Student: What is the starting design, and how does it sit on its target?

Tutor: It is an 87-residue minibinder against a histidine kinase sequence from Cyanobacteriota. Every complex here is a computed model, and every outcome a prediction rather than a measurement.

Student: Here is the target: MDLDQQLQVLIDNAPQDGVTPHAIAAIAPALKAIARQLQHQDYYIVQTLNQEWVLLTLSRTNQPQVTKTVVYAFPSLQDISLSPSFQAEPNRIAVPFPVTHLLFQLSSLTSIDSVIFREIPDDSSSDVELKSSDIQSLLQHHLHHYFSPNIPSDLA

And here is the starting binder: MSAPERLLARILARRRGDRGPIGRADDPDVEPRVTVMPRREQLRQTVDFAMELVEIADPDAGNGPYTVAERRARLLAYAEKLQGALQ

This is the structural model for those sequences.
């Protein structure tokens, strides 16, 4: 699915309560703008068999109490099997998500610090990191602008 | 480029140079540990965010035909579909 098709599916599946589809439609351009900075239309997320997202919690060896929690988004199934961090987990599956749907879900998750998009298979130098809080702030800013059009968006 | 796209470009430009105190999973001094986000917690966070979006889109949503509880139940169903990937 191209990005416009993904966004339409996201809107069409929203609760038909007179409000929610409009709220999703209002943030759709921001989701598209983020997605255009990424290379793939779909990404794989590693999950348990119970649809639980598998995350990495990072710490430095000399400061184990300071942590950062990330989720990886892989361009293919093959990249996941080559990742050392996931090789020891036999009950993991990978689920493909449209990138715009994934970005919407990521923006909601306060227990994740960042998403790491692997853009080139087996090449960690290609990784693009986005903070979930930055995605959320962009969506909220865009939503406020949509419903209050007199706010100058150039003044940041 | 629209104003939201300019804001995104500034955010991404800062992020590409930001290594943070912990850095990346492949850094030699970083120890990654596999953890799992509980399904119920993920669903709750998505519903809470969607409720916030609804409130911004319609501050009078509480006076509409749906109670807060009914709206949350419908948003939970939506969040469950998203977690299983929409078709």
């Amino acid at each position: 699915m191209d990005l416009d098709q993904q966004l339409q599916v996201l809107i069409d599946n929203a609760p038909q309560d007179g409000v929610t589809p409009h709220a999703i439609a209002a943030i759709a351009p921001a989701l598209k703008a983020i997605a255009r900075q990424l290379q793939h239309q779909d990404y794989y997320i590693v999950q348990t068999l119970n649809q639980e997202w598998v995350l990495l919690t990072l710490s430095r060896t000399n400061q184990p109490q300071v942590t950062k929690t990330v989720v990886y988004a892989f361009p293919s199934l093959q990249d996941i099997s080559l990742s050392p961090s996931f090789q020891a987990e036999p009950n993991r599956i990978a689920v493909p998500f449209p990138v715009t749907h994934l970005l919407f879900q990521l923006s909601s998750l306060t227990s994740i610090d960042s998403v790491i998009f692997r853009e080139i298979p087996d090449d960690s130098s290609s990784d693009v990191e986005l903070k979930s809080s930055d995605i959320q702030s962009l969506l909220q800013h865009h939503l406020h602008h949509y419903f209050s059009p007199n706010i100058p968006s150039d003044l940041a | 480029m629209s104003a939201p796209e300019r804001l995104l470009a500034r955010i991404l430009a800062r992020r590409r140079g930001d290594r943070g105190p912990i850095g990346r999973a492949d850094d030699p001094d970083v120890e990654p540990r596999v953890t799992v986000m509980p399904r119920r917690e993920q669903l709750r966070q998505t519903v809470d965010f969607a409720m916030e979006l609804v409130e911004i889109a319609d501050p009078d949503a509480g006076n509409g035909p749906y109670t807060v509880a009914e709206r949350r139940a419908r948003l939970l169903a939506y969040a469950e579909k998203l977690q299983g990937a929409l078709q």

Which parts touch?

Tutor: The binder's first helix lies against target Ala33, Ile34 and Leu138. A long loop leads into a strand that pairs with target Leu55 through Ser59. The second helix sets Phe49 and Leu53 against target Phe104, and the third rests on target Pro15 and Phe104. Each mutant is compared with the template, the best design so far.

Student: True or false: p.Arg33Glu would outperform the template.

Tutor: False, the two are predicted to tie. Binder Arg33, in the strand, packs against target Thr57 and forms a backbone hydrogen bond with it. Glutamate loses the packing but keeps the bond, suggesting that the backbone matters more than the charge. The template stays.

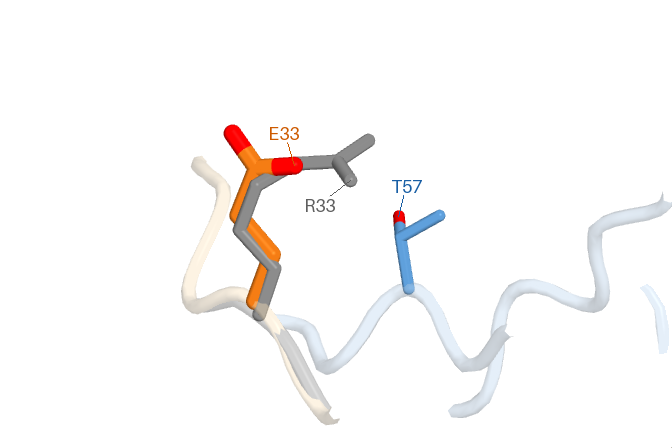
The p.Arg33Glu site beside target Thr57, with the old side chain gray, the new one orange and target residues blue. Dashes in these pictures mark polar contacts in a single prediction; a bond that most other predictions lack is treated as absent in the text.

Student: Assess whether p.Arg15Lys/p.Val30Tyr damages binding.

Tutor: It doesn't; predicted binding is stable, and the template stays. In the first helix, binder Arg15 forms a salt bridge with target Glu129 but lies near the positive Lys68 and Lys131. Lysine loses the bridge and the proximity to Lys68, which may offset each other. In the strand, Tyr30 keeps valine's contacts with target Leu58 and Arg60 and adds Ser59.

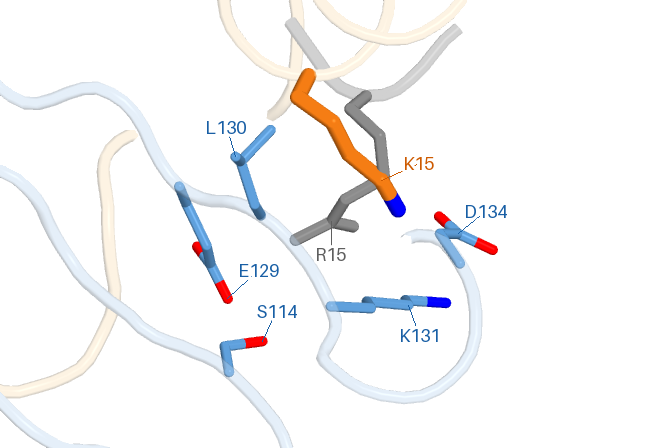
The p.Arg15Lys site with target Glu129, Lys131 and Asp134.

Student: Does p.Asp58Ala improve recognition of the target?

Tutor: No; modelled recognition is unaffected. Binder residue 58, just past the second helix, touches target Val19 either way, so its charge seems dispensable. Aspartate stays.

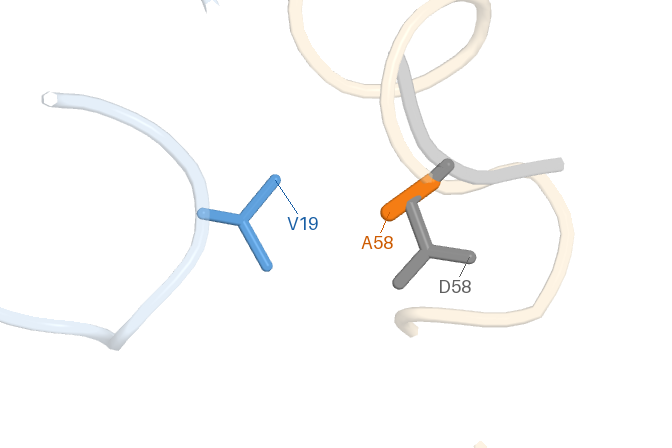
The p.Asp58Ala site beside target Val19.

Student: What consequence does p.Arg74Ile have for binding?

Tutor: Essentially none is predicted. Both side chains pack against target Pro15 from the binder's third helix, and arginine's hydrocarbon stem probably serves as well as isoleucine. Arginine stays.

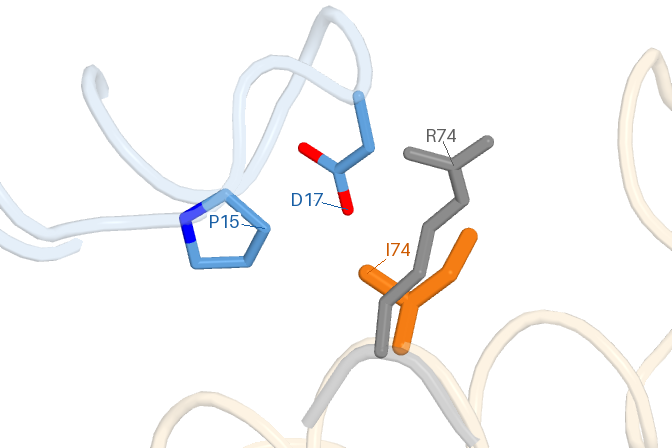
The p.Arg74Ile site with target Pro15 and Asp17.

Student: Is the interaction likely to be reinforced by p.Arg24Tyr/p.Ala85Gly?

Tutor: Yes, it is predicted to be reinforced, and this becomes the template. In the binder's long loop, Arg24 only grazes the target, whereas tyrosine packs against target Ile116, Asp127 and Glu129 and hydrogen-bonds to Glu129. A ring with a hydroxyl suits such a partly nonpolar, partly acidic patch. Near the binder's end, Gly85 gives up alanine's packing on target Phe97. Tyrosine is the likelier contributor, but neither substitution is isolated.

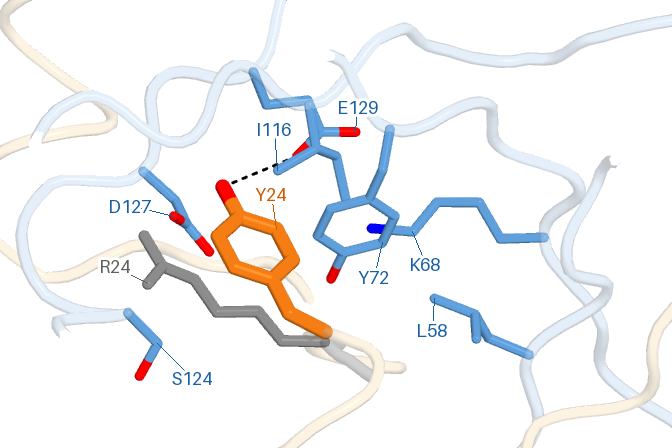
The p.Arg24Tyr site with target Ile116, Asp127 and Glu129.

Student: True or false: p.Ala25Val/p.Leu82Asp would outperform the template.

Tutor: False, it is predicted to do far worse and is dropped. In the binder's loop, Val25 adds contacts with target Leu56 and Leu58 but loses alanine's backbone hydrogen bond to target Tyr72. In the third helix, Leu82 nestles against target Leu10, His101, Phe104 and Gln105, while aspartate finds no lasting partner. Putting a charge on that largely nonpolar surface is plausibly costly, though valine may share the blame.

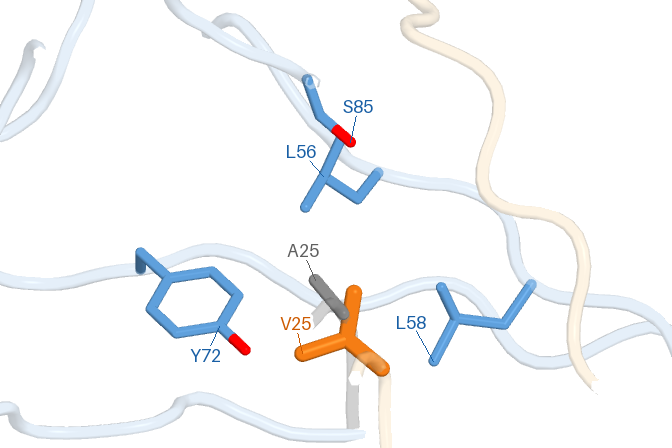
The p.Ala25Val site with target Leu56, Leu58 and Tyr72.

Student: Assess whether p.Arg15Met damages binding.

Tutor: It doesn't; predicted binding improves, and methionine joins the template. By now binder Arg15 has lost its salt bridge and packs only against target Val128. Methionine reaches target Gln37, Leu38, Val128 and Leu130, and its backbone hydrogen-bonds to that of Glu129. A flexible, uncharged chain seems to fit among these mostly hydrophobic residues better than a charged one.

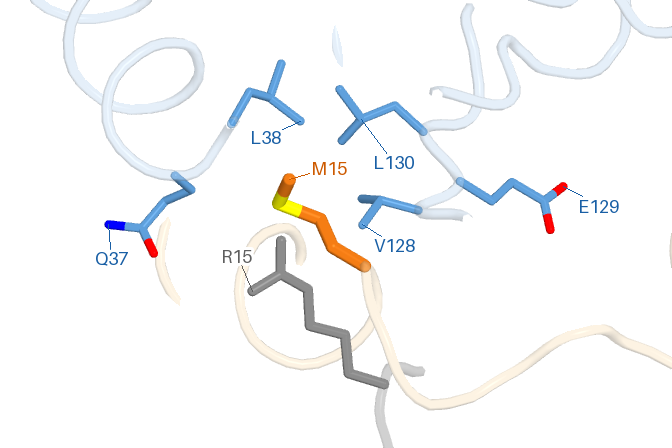
The p.Arg15Met site with target Gln37, Leu38, Val128, Glu129 and Leu130, the old binder overlaid on the new pose.

Student: Does p.Tyr78Phe improve recognition?

Tutor: No; computed recognition is about the same. Binder Tyr78, in the third helix, packs against target Asn13, Ala14 and Pro15 and hydrogen-bonds to the backbone of Leu10. Phenylalanine lacks the hydroxyl for that bond but adds packing on target Leu10 and Phe104, apparently an even trade. Tyrosine stays.

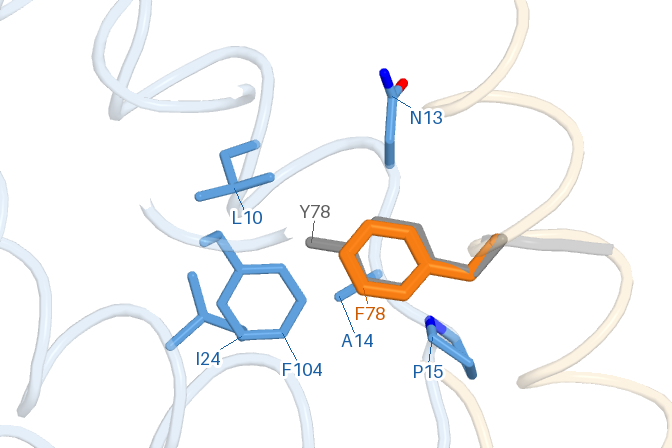
The p.Tyr78Phe site with target Leu10, Asn13, Pro15 and Phe104.

Student: What consequence does p.Arg19Leu/p.Asp58Met have?

Tutor: Predicted binding becomes weaker, so neither is kept. In the binder's loop, Arg19 hydrogen-bonds to the backbone of target Ser124 and, through its own backbone, to target Lys68. Leucine makes neither bond, and binder Met15 and Tyr24 also lose theirs to target Glu129. Met58 still touches target Val19. Since alanine was tolerated at 58, I suspect the loss of arginine, though this pair cannot settle it.

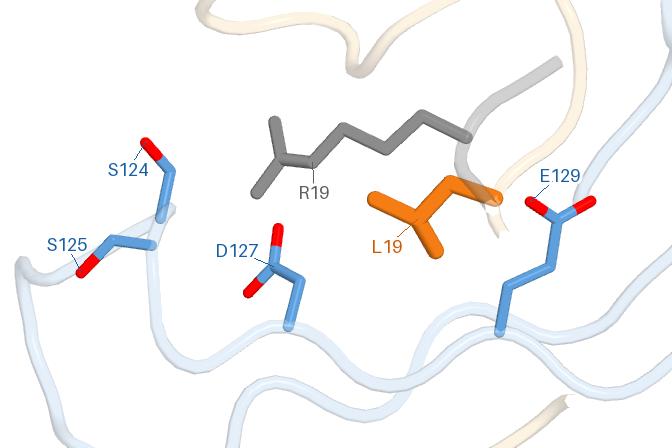
The p.Arg19Leu site with target Ser124, Asp127 and Glu129.

Student: Is the interaction likely to be reinforced by p.Tyr24Glu/p.Arg74Tyr?

Tutor: No, the prediction is that it is undermined, and the template stays. Binder Glu24 loses tyrosine's packing and hydrogen bond, perhaps repelled by target Asp127 and Glu129. Binder Tyr74 packs against target Pro15, as arginine and isoleucine do. That points toward position 24, without proving it.

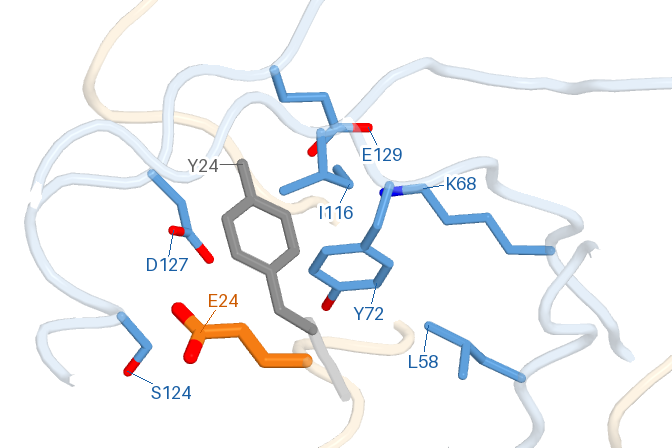
The p.Tyr24Glu site with target Ile116, Asp127 and Glu129.

Student: True or false: p.Leu12Val/p.Arg14Gln would outperform the template.

Tutor: False, they are expected to tie, and neither is kept. Both sit in the binder's first helix. The smaller Val12 still touches target Gln37, while Gln14 gives up arginine's salt bridge with target Asp134 at no evident cost.

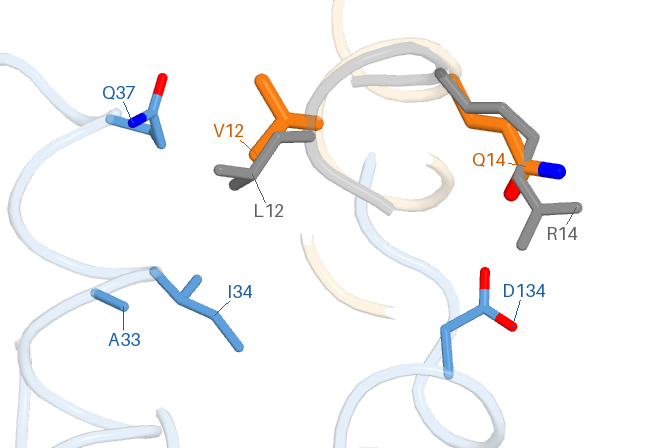
The p.Leu12Val/p.Arg14Gln sites with target Ala33, Ile34, Gln37 and Asp134.

Student: Assess whether p.Arg33Lys damages binding.

Tutor: It doesn't; modelled binding holds steady. Like glutamate, binder Lys33 loses the packing on target Thr57 but preserves the backbone pairing, so either charge seems acceptable. Arginine stays.

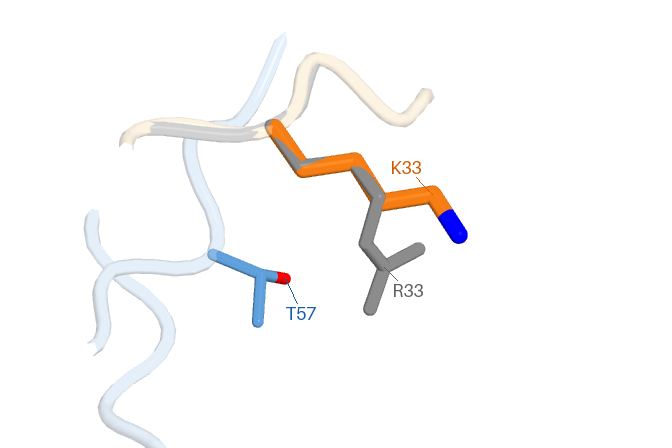
The p.Arg33Lys site beside target Thr57.

Student: Does p.Ala25Phe/p.Arg33Glu improve recognition?

Tutor: No, predicted recognition worsens, and the mutant is dropped. Binder Phe25 adds contacts with target Leu56, Ser85 and Phe86 but, like valine, loses the backbone bond to Tyr72. Binder Met15 also loses its bond to target Glu129. Glu33 keeps its strand pairing and was neutral alone in the starting design, so the bulky ring probably unsettles the loop.

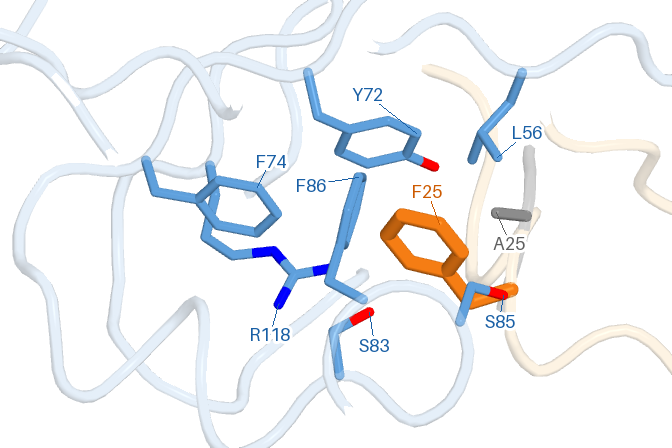
The p.Ala25Phe site with target Leu56, Tyr72, Ser85 and Phe86.

Student: What consequence does p.Arg14Ala have?

Tutor: Predicted binding is essentially unchanged. Binder Ala14 cannot form the salt bridge with target Asp134, which again appears expendable, perhaps because water competes for both charges. Arginine stays.

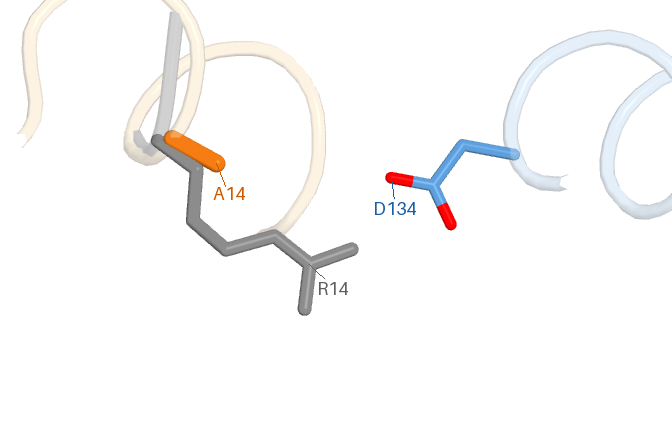
The p.Arg14Ala site beside target Asp134.

Student: Is the interaction likely to be reinforced by p.Met15Leu?

Tutor: No, it is predicted to be undermined, so methionine stays. Binder Leu15 holds no consistent target contact, losing both methionine's packing and its backbone bond to target Glu129. Hydrophobicity alone seems insufficient: the shorter, branched leucine may be unable to reach in the same way.

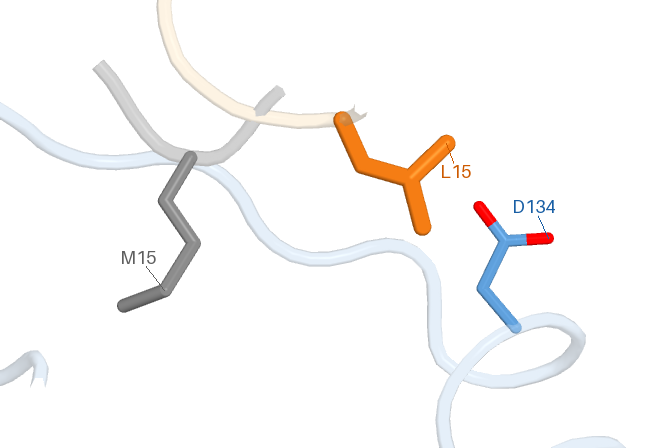
The p.Met15Leu site with target Asp134, the old binder overlaid on the new pose.

Student: Which design is best overall?

Tutor: The one carrying p.Arg15Met/p.Arg24Tyr/p.Ala85Gly, which is predicted to bind far better than the start, with a confidently modelled interface.

Its sequence is: MSAPERLLARILARMRGDRGPIGYADDPDVEPRVTVMPRREQLRQTVDFAMELVEIADPDAGNGPYTVAERRARLLAYAEKLQGGLQ

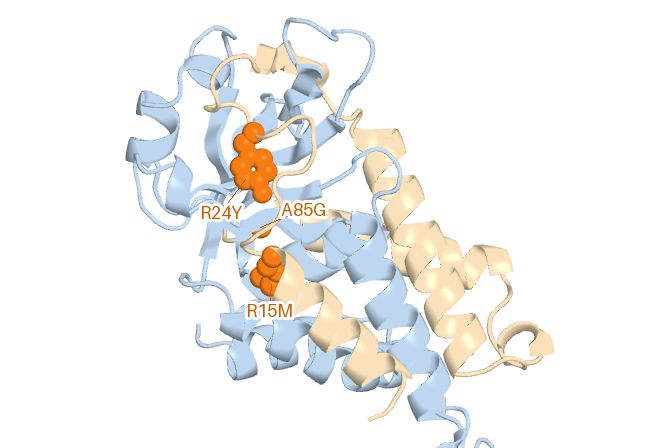
The final complex, with the target pale blue, the binder pale orange and side chains that differ from the start as orange spheres.

Student: So what does this target want from a binder?

Tutor: The predictions favor methionine at binder position 15, reaching target Leu38, Val128 and Leu130, over arginine or leucine. With less certainty, because the substitutions come in pairs, they favor tyrosine at 24 against target Ile116 and Glu129, a hydrogen-bonding arginine at 19, a small alanine at 25, and leucine at 82 against target Phe104.

The modelled interface also rests on the strand's backbone pairing and on binder Phe49 and Leu53, although those two side chains are never varied. Either tyrosine or phenylalanine serves at 78, and binder positions 14, 33, 58 and 74 tolerate the single substitutions tried. The predictions argue against acidic residues at 24 or 82, bulk at 25, and added contacts that come at the expense of the loop's hydrogen bonds.